The target is an HPt domain-containing protein from Ruegeria profundi: MADLPLDADIFDTLQDTMGEGFVEDLVNTFLEEAPGLIKEMKAAMVVGDADKFRRGAHSLKSNANVFGATDLAKQARQLELGGLNSDNGPQIEALEDRYAEASAALIEWRDG

The starting antibody Fv, with heavy (HC) and light (LC) chains each numbered sequentially: VH: DVKLQESGGGSVKLGGSLKLSCVVSGFRFRYFDLSWVRQTPEKRLELVAVIKAGRSRTYYPDNVKGRFTISRDNAENTLYLQMSSLKSEDTALYYCARLNPVSRSLDYWGQGTSVTVSS VL: DIQLTQSPASLAVSLGQRATISCRASQSVSSSIYSGMHWYQHKPGQPPKLLIKYTAFLASGVPARFSGSGSGTDFTLNIHPVEEEDTATYYCQHSRGSLITFGGGTKLEIK

Folding the sequences together gives this model.
């Protein structure tokens, strides 16, 4: 049994509203930029930059919601709301896993 | 908890074949890139193969290309390595490992399965 | 292809002292947000364990006595203070796409 990384209603509505070509452009931009947001959050953790950490989490949350990547958005929201704290290491690792799931599903859609 | 468990190792003669398996639990297997890495008797770590999520594209270094095939069964959460035309330099402890999508580090490893190639 | 050269090949350090392990890349390691030097600890009878990613970022559960640094072609792993349980072989690793390259390993022993 597998939970789906993208909410089908949200993702299908995005396609119906914006068109498949535009959604492909959004997916390509997301795949190119999202790993950088995660790395920037990690860098902010190292230097203690709480605002940069929160902004990276907010951006990732907002982008994930566009595609219906709700598990990824939920993890990013947890980081945005919680800010810098002693649990950030495991939280970032979970975020990376949710990103892998969402990105793989988006790639399957784009290339299929 | 994440678990990767290799099996299928053993002794095989030069030119022979062997198929390794790695059963995975604790993460959504279908969505992650996976790899085989081996440790030689000289304690060197070497990439053997990578299989990507999604389209299951593969990568092989030159020394195994054409002889080894990495594959995956997403329904059974199992990674495979088919080895053929085995050489003495293929003697090693073979690990399966998960590739982190952001850092491209190997964040989870199995216990390894031993392959000995003898004349 | 990037080659990674670790030094020394083996190192014996007194309990409580500092261990320093070097990894030199044959080409400059990209400053890409996905690159940098990763480090693994491999104890006999156990799988390799990721210690450090992106040159300096500690993996979850790794003690603060481990640290990494470097840029360009020169990278280091430091262990201070060294503990009995740190007896292991340490490997550096870099990824460029699907090309995953390891250093030759450094065996650390506690005197």
């Amino acid at each position: 049994m597998a939970d789906l990384p993208l909410d089908a209603d949200i993702f299908d509505t995005l396609q119906d509203t914006m068109g498949e070509g535009f959604v492909e452009d959004l997916v390509n931009t997301f795949l190119e930029e999202a790993p950088g947001l995660i790395k920037e959050m990690k860098a902010a953790m190292v230097v203690g930059d709480a605002d940069k950490f929160r902004r990276g989490a907010h951006s990732l949350k907002s982008n994930a919601n566009v595609f219906g990547a709700t598990d990824l958005a939920k993890q990013a929201r947890q980081l945005e709301l919680g800010g810098l704290n002693s649990d950030n290491g495991p939280q970032i690792e979970a975020l990376e896993d949710r990103y892998a799931e969402a990105s793989a599903a988006l790639i399957e859609w784009r290339d299929g | 908890d994440v678990k990767l468990q290799e099996s299928g190792g053993g002794s095989v003669k030069l030119g022979g074949s062997l198929k390794l398996s790695c059963v995975v639990s604790g993460f959504r297997f279908r969505y992650f890139d996976l790899s085989w890495v081996r440790q030689t008797p000289e304690k060197r770590l070497e990439l053997v193969a990578v299989i990507k999520a999604g389209r299951s594209r593969t990568y092989y270094p030159d020394n195994v290309k054409g002889r080894f095939t990495i594959s995956r069964d997403n329904a059974e959460n199992t990674l495979y390595l088919q080895m053929s035309s085995l050489k003495s330099e293929d003697t090693a402890l073979y690990y399966c490992a998960r590739l982190n999508p952001v850092s491209r580090s190997l964040d989870y490893w199995g216990q390894g399965t031993s392959v000995t190639v003898s004349s | 292809d990037i080659q990674l050269t670790q030094s020394p090949a083996s190192l014996a350090v007194s309990l409580g002292q500092r261990a320093t392990i070097s990894c030199r890349a044959s080409q400059s390691v990209s400053s890409s947000i996905y690159s940098g030097m990763h480090w693994y600890q491999h104890k006999p009878g156990q799988p390799p364990k990721l210690l450090i990613k992106y040159t300096a970022f500690l993996a979850s559960g790794v003690p603060a006595r481990f640290s990494g640094s470097g840029s360009g072609t020169d990278f280091t792993l430091n262990i201070h203070p060294v503990e009995e349980e740190d007896t292991a072989t340490y490997y550096c690793q870099h990824s460029r796409g699907s090309l995953i390259t390891f250093g030759g390993g450094t065996k650390l022993e506690i005197k």

All structures here were predicted, and every verdict on binding came from scoring their interfaces rather than from experiment.

## Mutant 1: LC Lys53

With the starting design as the template, framework residue LC Lys53 was changed to Phe. The lysine had formed a salt bridge with target Glu96, close to the like charge of target Lys42. The result was a large predicted loss, with no reliable binding mode. Pairing with the acid probably outweighed any repulsion.

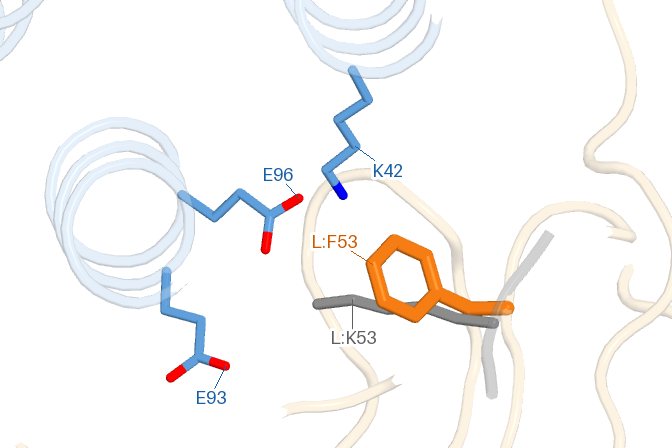
LC Lys53 to Phe beside target Lys42, Glu93 and Glu96, with the old side chain gray, the new one orange and target residues blue. In every panel, a dashed line is a polar contact in that particular model; only those that persist from model to model count as bonds in the text.

## Mutant 2: HC Phe32, LC Ser32

HC Phe32 to Leu came with LC Ser32 to Pro, each in its chain's first CDR. The phenylalanine had rested against target Asp97, Ala100 and Glu101, while the serine grazed target Lys39. The pair scored far below the template and could not be placed with confidence. Leucine may have covered the helix less well, or proline may have distorted its loop.

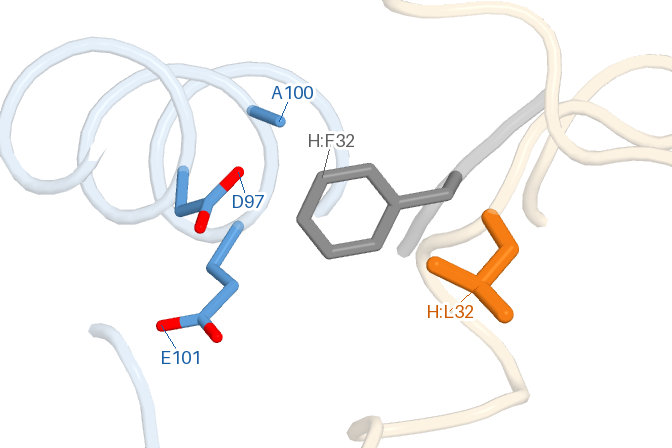
HC Phe32 to Leu, with target Asp97, Ala100 and Glu101.

## Mutant 3: HC Arg30, Asn100

HC Arg30 to Pro in CDR-H1 was paired with HC Asn100 to Thr in CDR-H3. The arginine had made a salt bridge to target Glu108, and the asparagine a hydrogen bond to target Glu96. A large predicted loss followed, leaving the complex uncertain. Proline cannot pair with an acid and threonine has less reach than asparagine, so either could have been responsible.

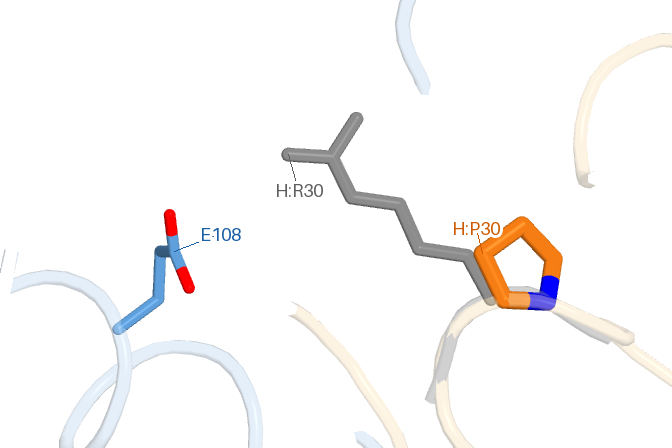
HC Arg30 to Pro, with target Glu108.

## Mutant 4: HC Arg98, Pro101; LC Tyr54

This mutant combined HC Arg98 to Asn and HC Pro101 to Gly in CDR-H3 with LC Tyr54 to Leu in CDR-L2. The old residues had, respectively, paired with target Asp97 and leaned on target Ala100 and Lys42. It fell far below the template, without a dependable docking. Lost charge, a looser loop and a missing ring were all plausible causes.

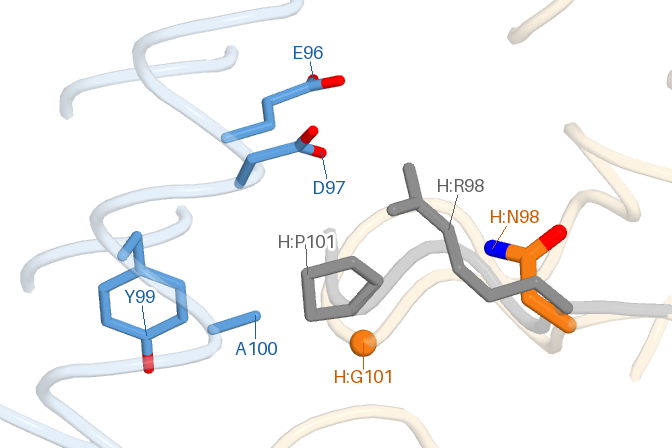
HC Pro101 to Gly and HC Arg98 to Asn, overlaid on the template's pose, with target Glu96, Asp97, Tyr99 and Ala100.

## Mutant 5: HC Tyr31, Arg98; LC Tyr34

HC Tyr31 to Ser, HC Arg98 to Leu and LC Tyr34 to Arg came together. HC Tyr31 had covered target Pro5, Glu101 and Ala104, the arginine had bridged to target Asp97, and LC Tyr34 in CDR-L1 had met target Pro35. The predicted loss was large, and no convincing complex emerged. Both mutants lacking HC Arg98 fared badly, suggesting its salt bridge mattered, though neither isolated it.

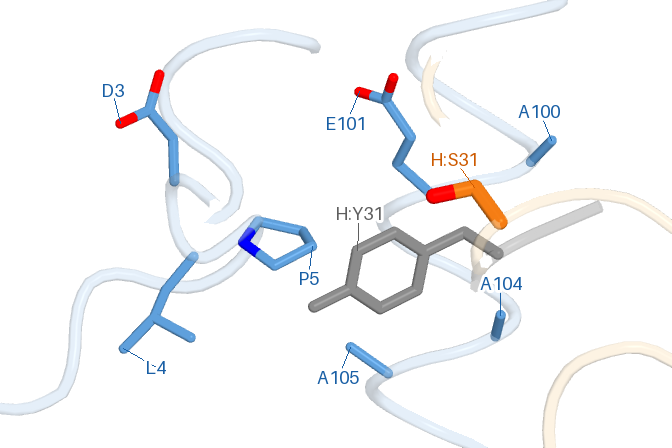
HC Tyr31 to Ser, overlaid on the template's pose, with target Pro5, Glu101 and Ala104.

## Mutant 6: HC Arg55, Val102; LC Ile33

The mutations were HC Arg55 to Ser in CDR-H2, HC Val102 to Ile in CDR-H3 and LC Ile33 to Tyr in CDR-L1. The arginine had hydrogen-bonded to the backbone of target Asp111, and the valine sat against target Ile38, Glu96 and Tyr99. LC Ile33 had used its backbone to bond with target Lys39.

The combination scored above the template and replaced it. HC Ser55 let go of the target, LC Tyr33 kept the backbone bond, and HC Tyr31 gained target Ala105. HC Ile102 additionally reached target Pro35 and Lys39, so fuller packing between the helices may have helped, although no single mutation could be credited.

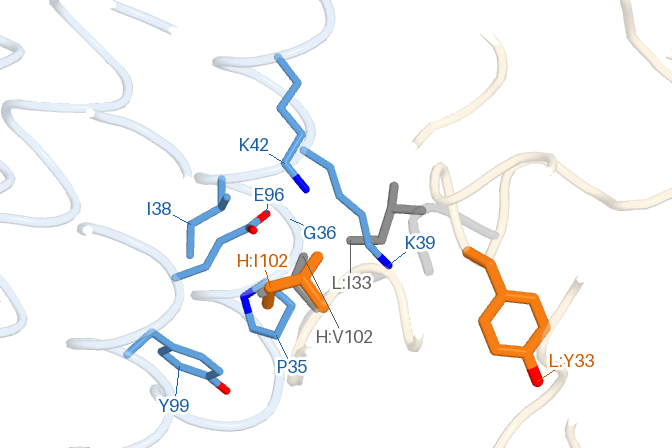
HC Val102 to Ile and LC Ile33 to Tyr, with target Pro35, Ile38, Lys39, Glu96 and Tyr99.

## Mutant 7: HC Arg28, Gly54, Asn100

HC Arg28 to Asn in CDR-H1 accompanied HC Gly54 to Ile in CDR-H2 and HC Asn100 to Gly. The arginine had bridged target Asp71 and Glu101 and bonded to the backbone of target Asp3, despite nearby target Arg98. The glycine had skimmed target Ala104, Ile107 and Glu108, and the asparagine had bonded to target Glu96. Together they brought a large predicted loss and an unresolved binding mode. Lost polar contacts or crowding by isoleucine could have accounted for it.

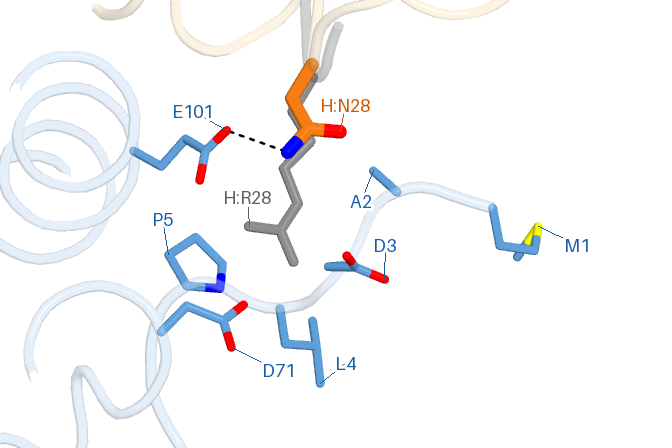
HC Arg28 to Asn, with target Asp3, Asp71 and Glu101.

## Mutant 8: LC Ala56

LC Ala56 to Val altered a CDR-L2 residue that had made no consistent contact with the target. This gave a predicted gain and became the template. The valine just brushed target Val46, perhaps extending the hydrophobic edge of the interface, though so light a touch was an incomplete explanation.

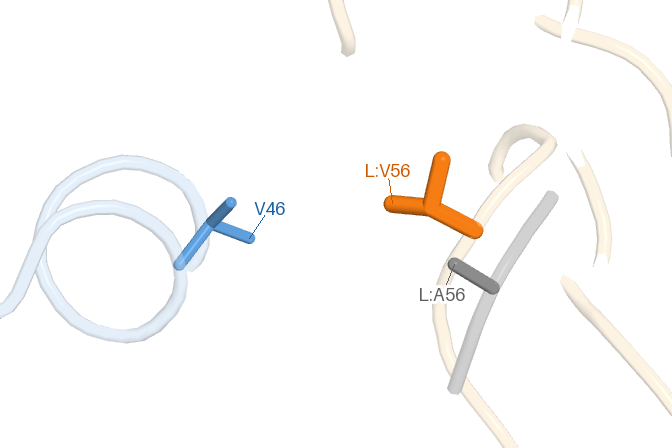
LC Ala56 to Val, with target Val46.

## Mutant 9: HC Arg30

HC Arg30, the salt-bridge partner of target Glu108, was changed to Tyr. The mutant scored below the template and was dropped. Tyrosine lay against the same glutamate and hydrogen-bonded to it, but a neutral contact apparently could not replace the charge pair.

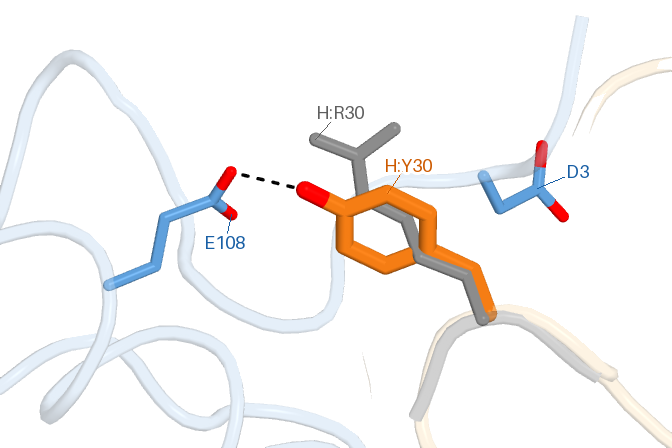
HC Arg30 to Tyr, with target Asp3 and Glu108.

## Mutant 10: HC Arg28

HC Arg28 to Thr replaced the side chain bridging target Asp71 and Glu101. This alone caused a large predicted loss, with no trustworthy placement of the antibody. Like the earlier asparagine, threonine is short and neutral, suggesting that this acidic patch needed arginine's reach and charge.

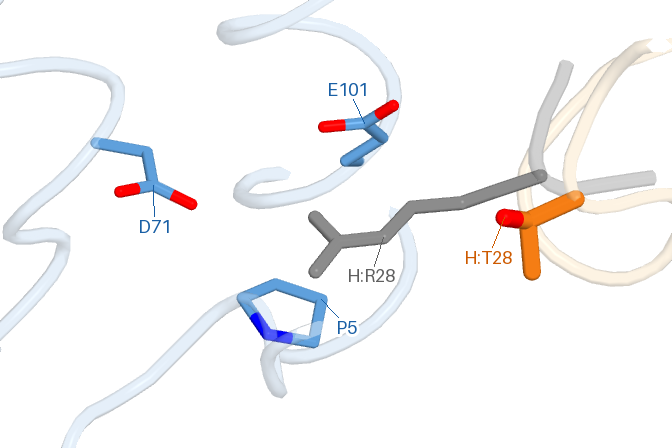
HC Arg28 to Thr, with target Pro5, Asp71 and Glu101.

## Mutant 11: HC Ile102

HC Ile102, nestled among target Pro35, Ile38, Lys39 and Tyr99, was changed to Thr. It scored far below the template. Threonine kept target Tyr99 and hydrogen-bonded to target Glu96, which HC Pro101 now also touched, but lost the other contacts. The new bond seemed poor compensation for the lost nonpolar packing.

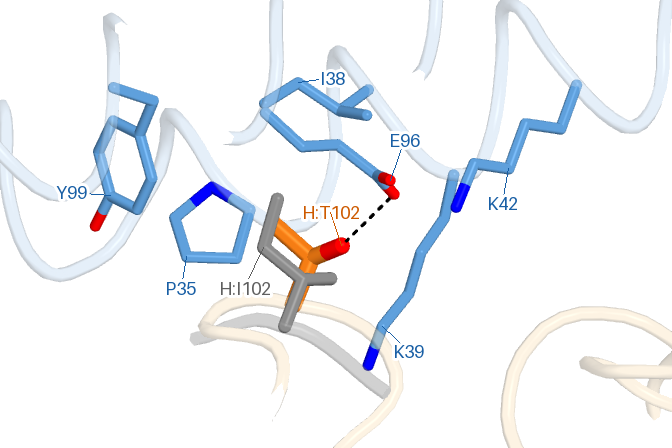
HC Ile102 to Thr, with target Pro35, Ile38, Lys39, Glu96 and Tyr99.

## Mutant 12: LC Gly36

LC Gly36 to Glu added a side chain at a CDR-L1 position that had not steadily engaged the target. A predicted gain made this the new template. The glutamate formed a salt bridge with target Lys39, which probably outweighed HC Pro101 slipping away from target Tyr99.

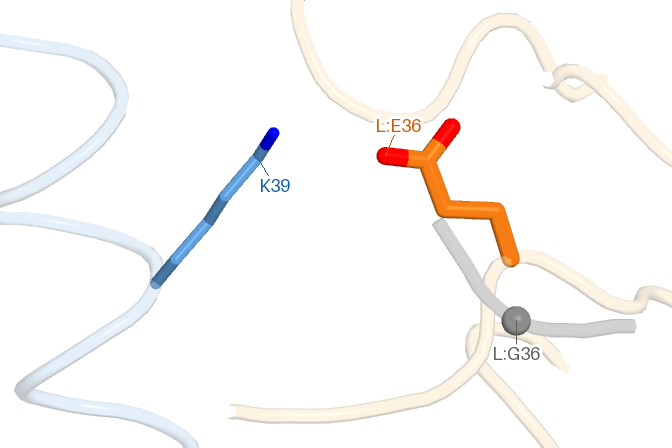
LC Gly36 to Glu, with target Lys39.

## Mutant 13: HC Ile102

HC Ile102 to Glu put a charge into the site lined by target Pro35, Ile38, Lys39 and Tyr99. The outcome was a predicted loss. Glutamate retained target Ile38 and Lys39 and paired with target Lys42, but gave up target Pro35 and Tyr99 and approached negatively charged target Glu96. As with threonine, a polar group appeared to suit this site less well than a hydrocarbon.

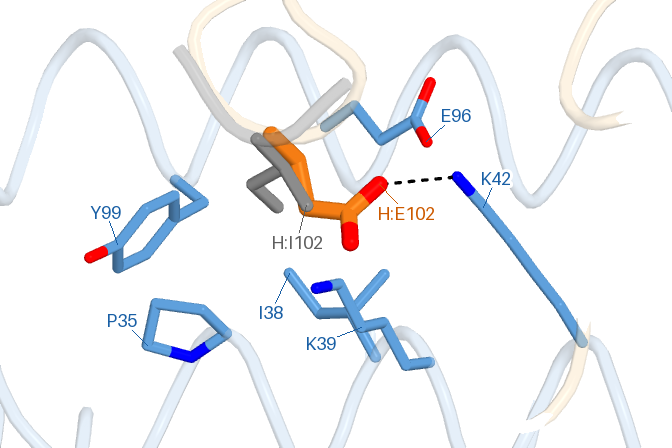
HC Ile102 to Glu, with target Pro35, Ile38, Lys39, Lys42, Glu96 and Tyr99.

## Mutant 14: LC Tyr34, Ser35

LC Tyr34 to Leu and LC Ser35 to Asn changed neighbours in CDR-L1. The tyrosine by then lay against target Lys39, while the serine had no stable contact. Scoring above the template, the pair was carried forward.

Leucine spread across target Lys39, Lys42 and Ala43, whereas asparagine stayed unengaged. HC Pro101 regained target Tyr99 and HC Ile102 regained target Glu96, while LC Lys53 lost its bridge to that acid. Leucine's fit along the helix was the likelier cause, though it was never tested alone.

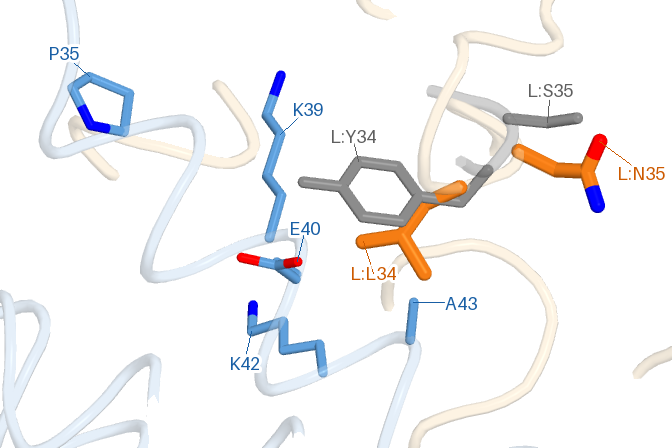
LC Tyr34 to Leu and LC Ser35 to Asn, with target Lys39, Lys42 and Ala43.

## Mutant 15: HC Pro101

HC Pro101 to Tyr exchanged the residue resting on target Tyr99 and Ala100. It came in below the template. Tyrosine touched the same residues, so the contacts did not explain the result; proline may have helped hold CDR-H3 in shape.

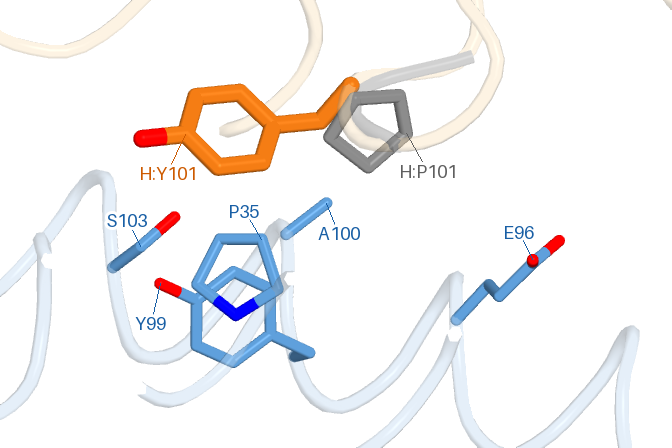
HC Pro101 to Tyr, with target Glu96, Tyr99 and Ala100.

## The final design

Mutant 14 was the best overall, scoring far above the start with a confidently predicted interface. It carried HC Ser55 and Ile102, and LC Tyr33, Leu34, Asn35, Glu36 and Val56.

Its sequence was: VH: DVKLQESGGGSVKLGGSLKLSCVVSGFRFRYFDLSWVRQTPEKRLELVAVIKAGSSRTYYPDNVKGRFTISRDNAENTLYLQMSSLKSEDTALYYCARLNPISRSLDYWGQGTSVTVSS VL: DIQLTQSPASLAVSLGQRATISCRASQSVSSSYLNEMHWYQHKPGQPPKLLIKYTVFLASGVPARFSGSGSGTDFTLNIHPVEEEDTATYYCQHSRGSLITFGGGTKLEIK

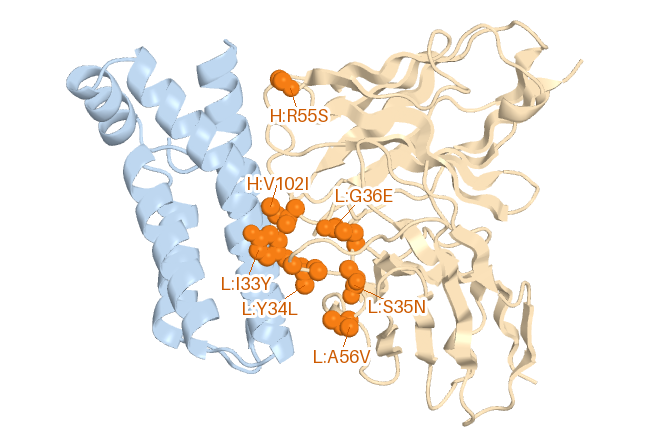
The final complex, with the target pale blue, the binder pale orange and side chains that differ from the start as orange spheres.

The predictions favored positive charges facing the target's acids: HC Arg28 at Glu101, HC Arg30 at Glu108 and LC Lys53, which ended up paired with Glu93. HC Arg98 at target Asp97 and HC Asn100 at target Glu96 also persisted, as did the aromatic HC Tyr31 and Phe32, though these were changed only in combinations.

Around target Pro35, Ile38 and Tyr99, the predictions favored a branched hydrophobic residue at HC 102, with proline beside it. Along target Lys39 to Val46, they favored an acid at LC 36 and nonpolar side chains at LC 34 and 56. They disfavored neutral replacements for HC Arg28, HC Arg30 or LC Lys53, tyrosine at HC 101, and polar residues at HC 102, even ones that made a new hydrogen bond or salt bridge.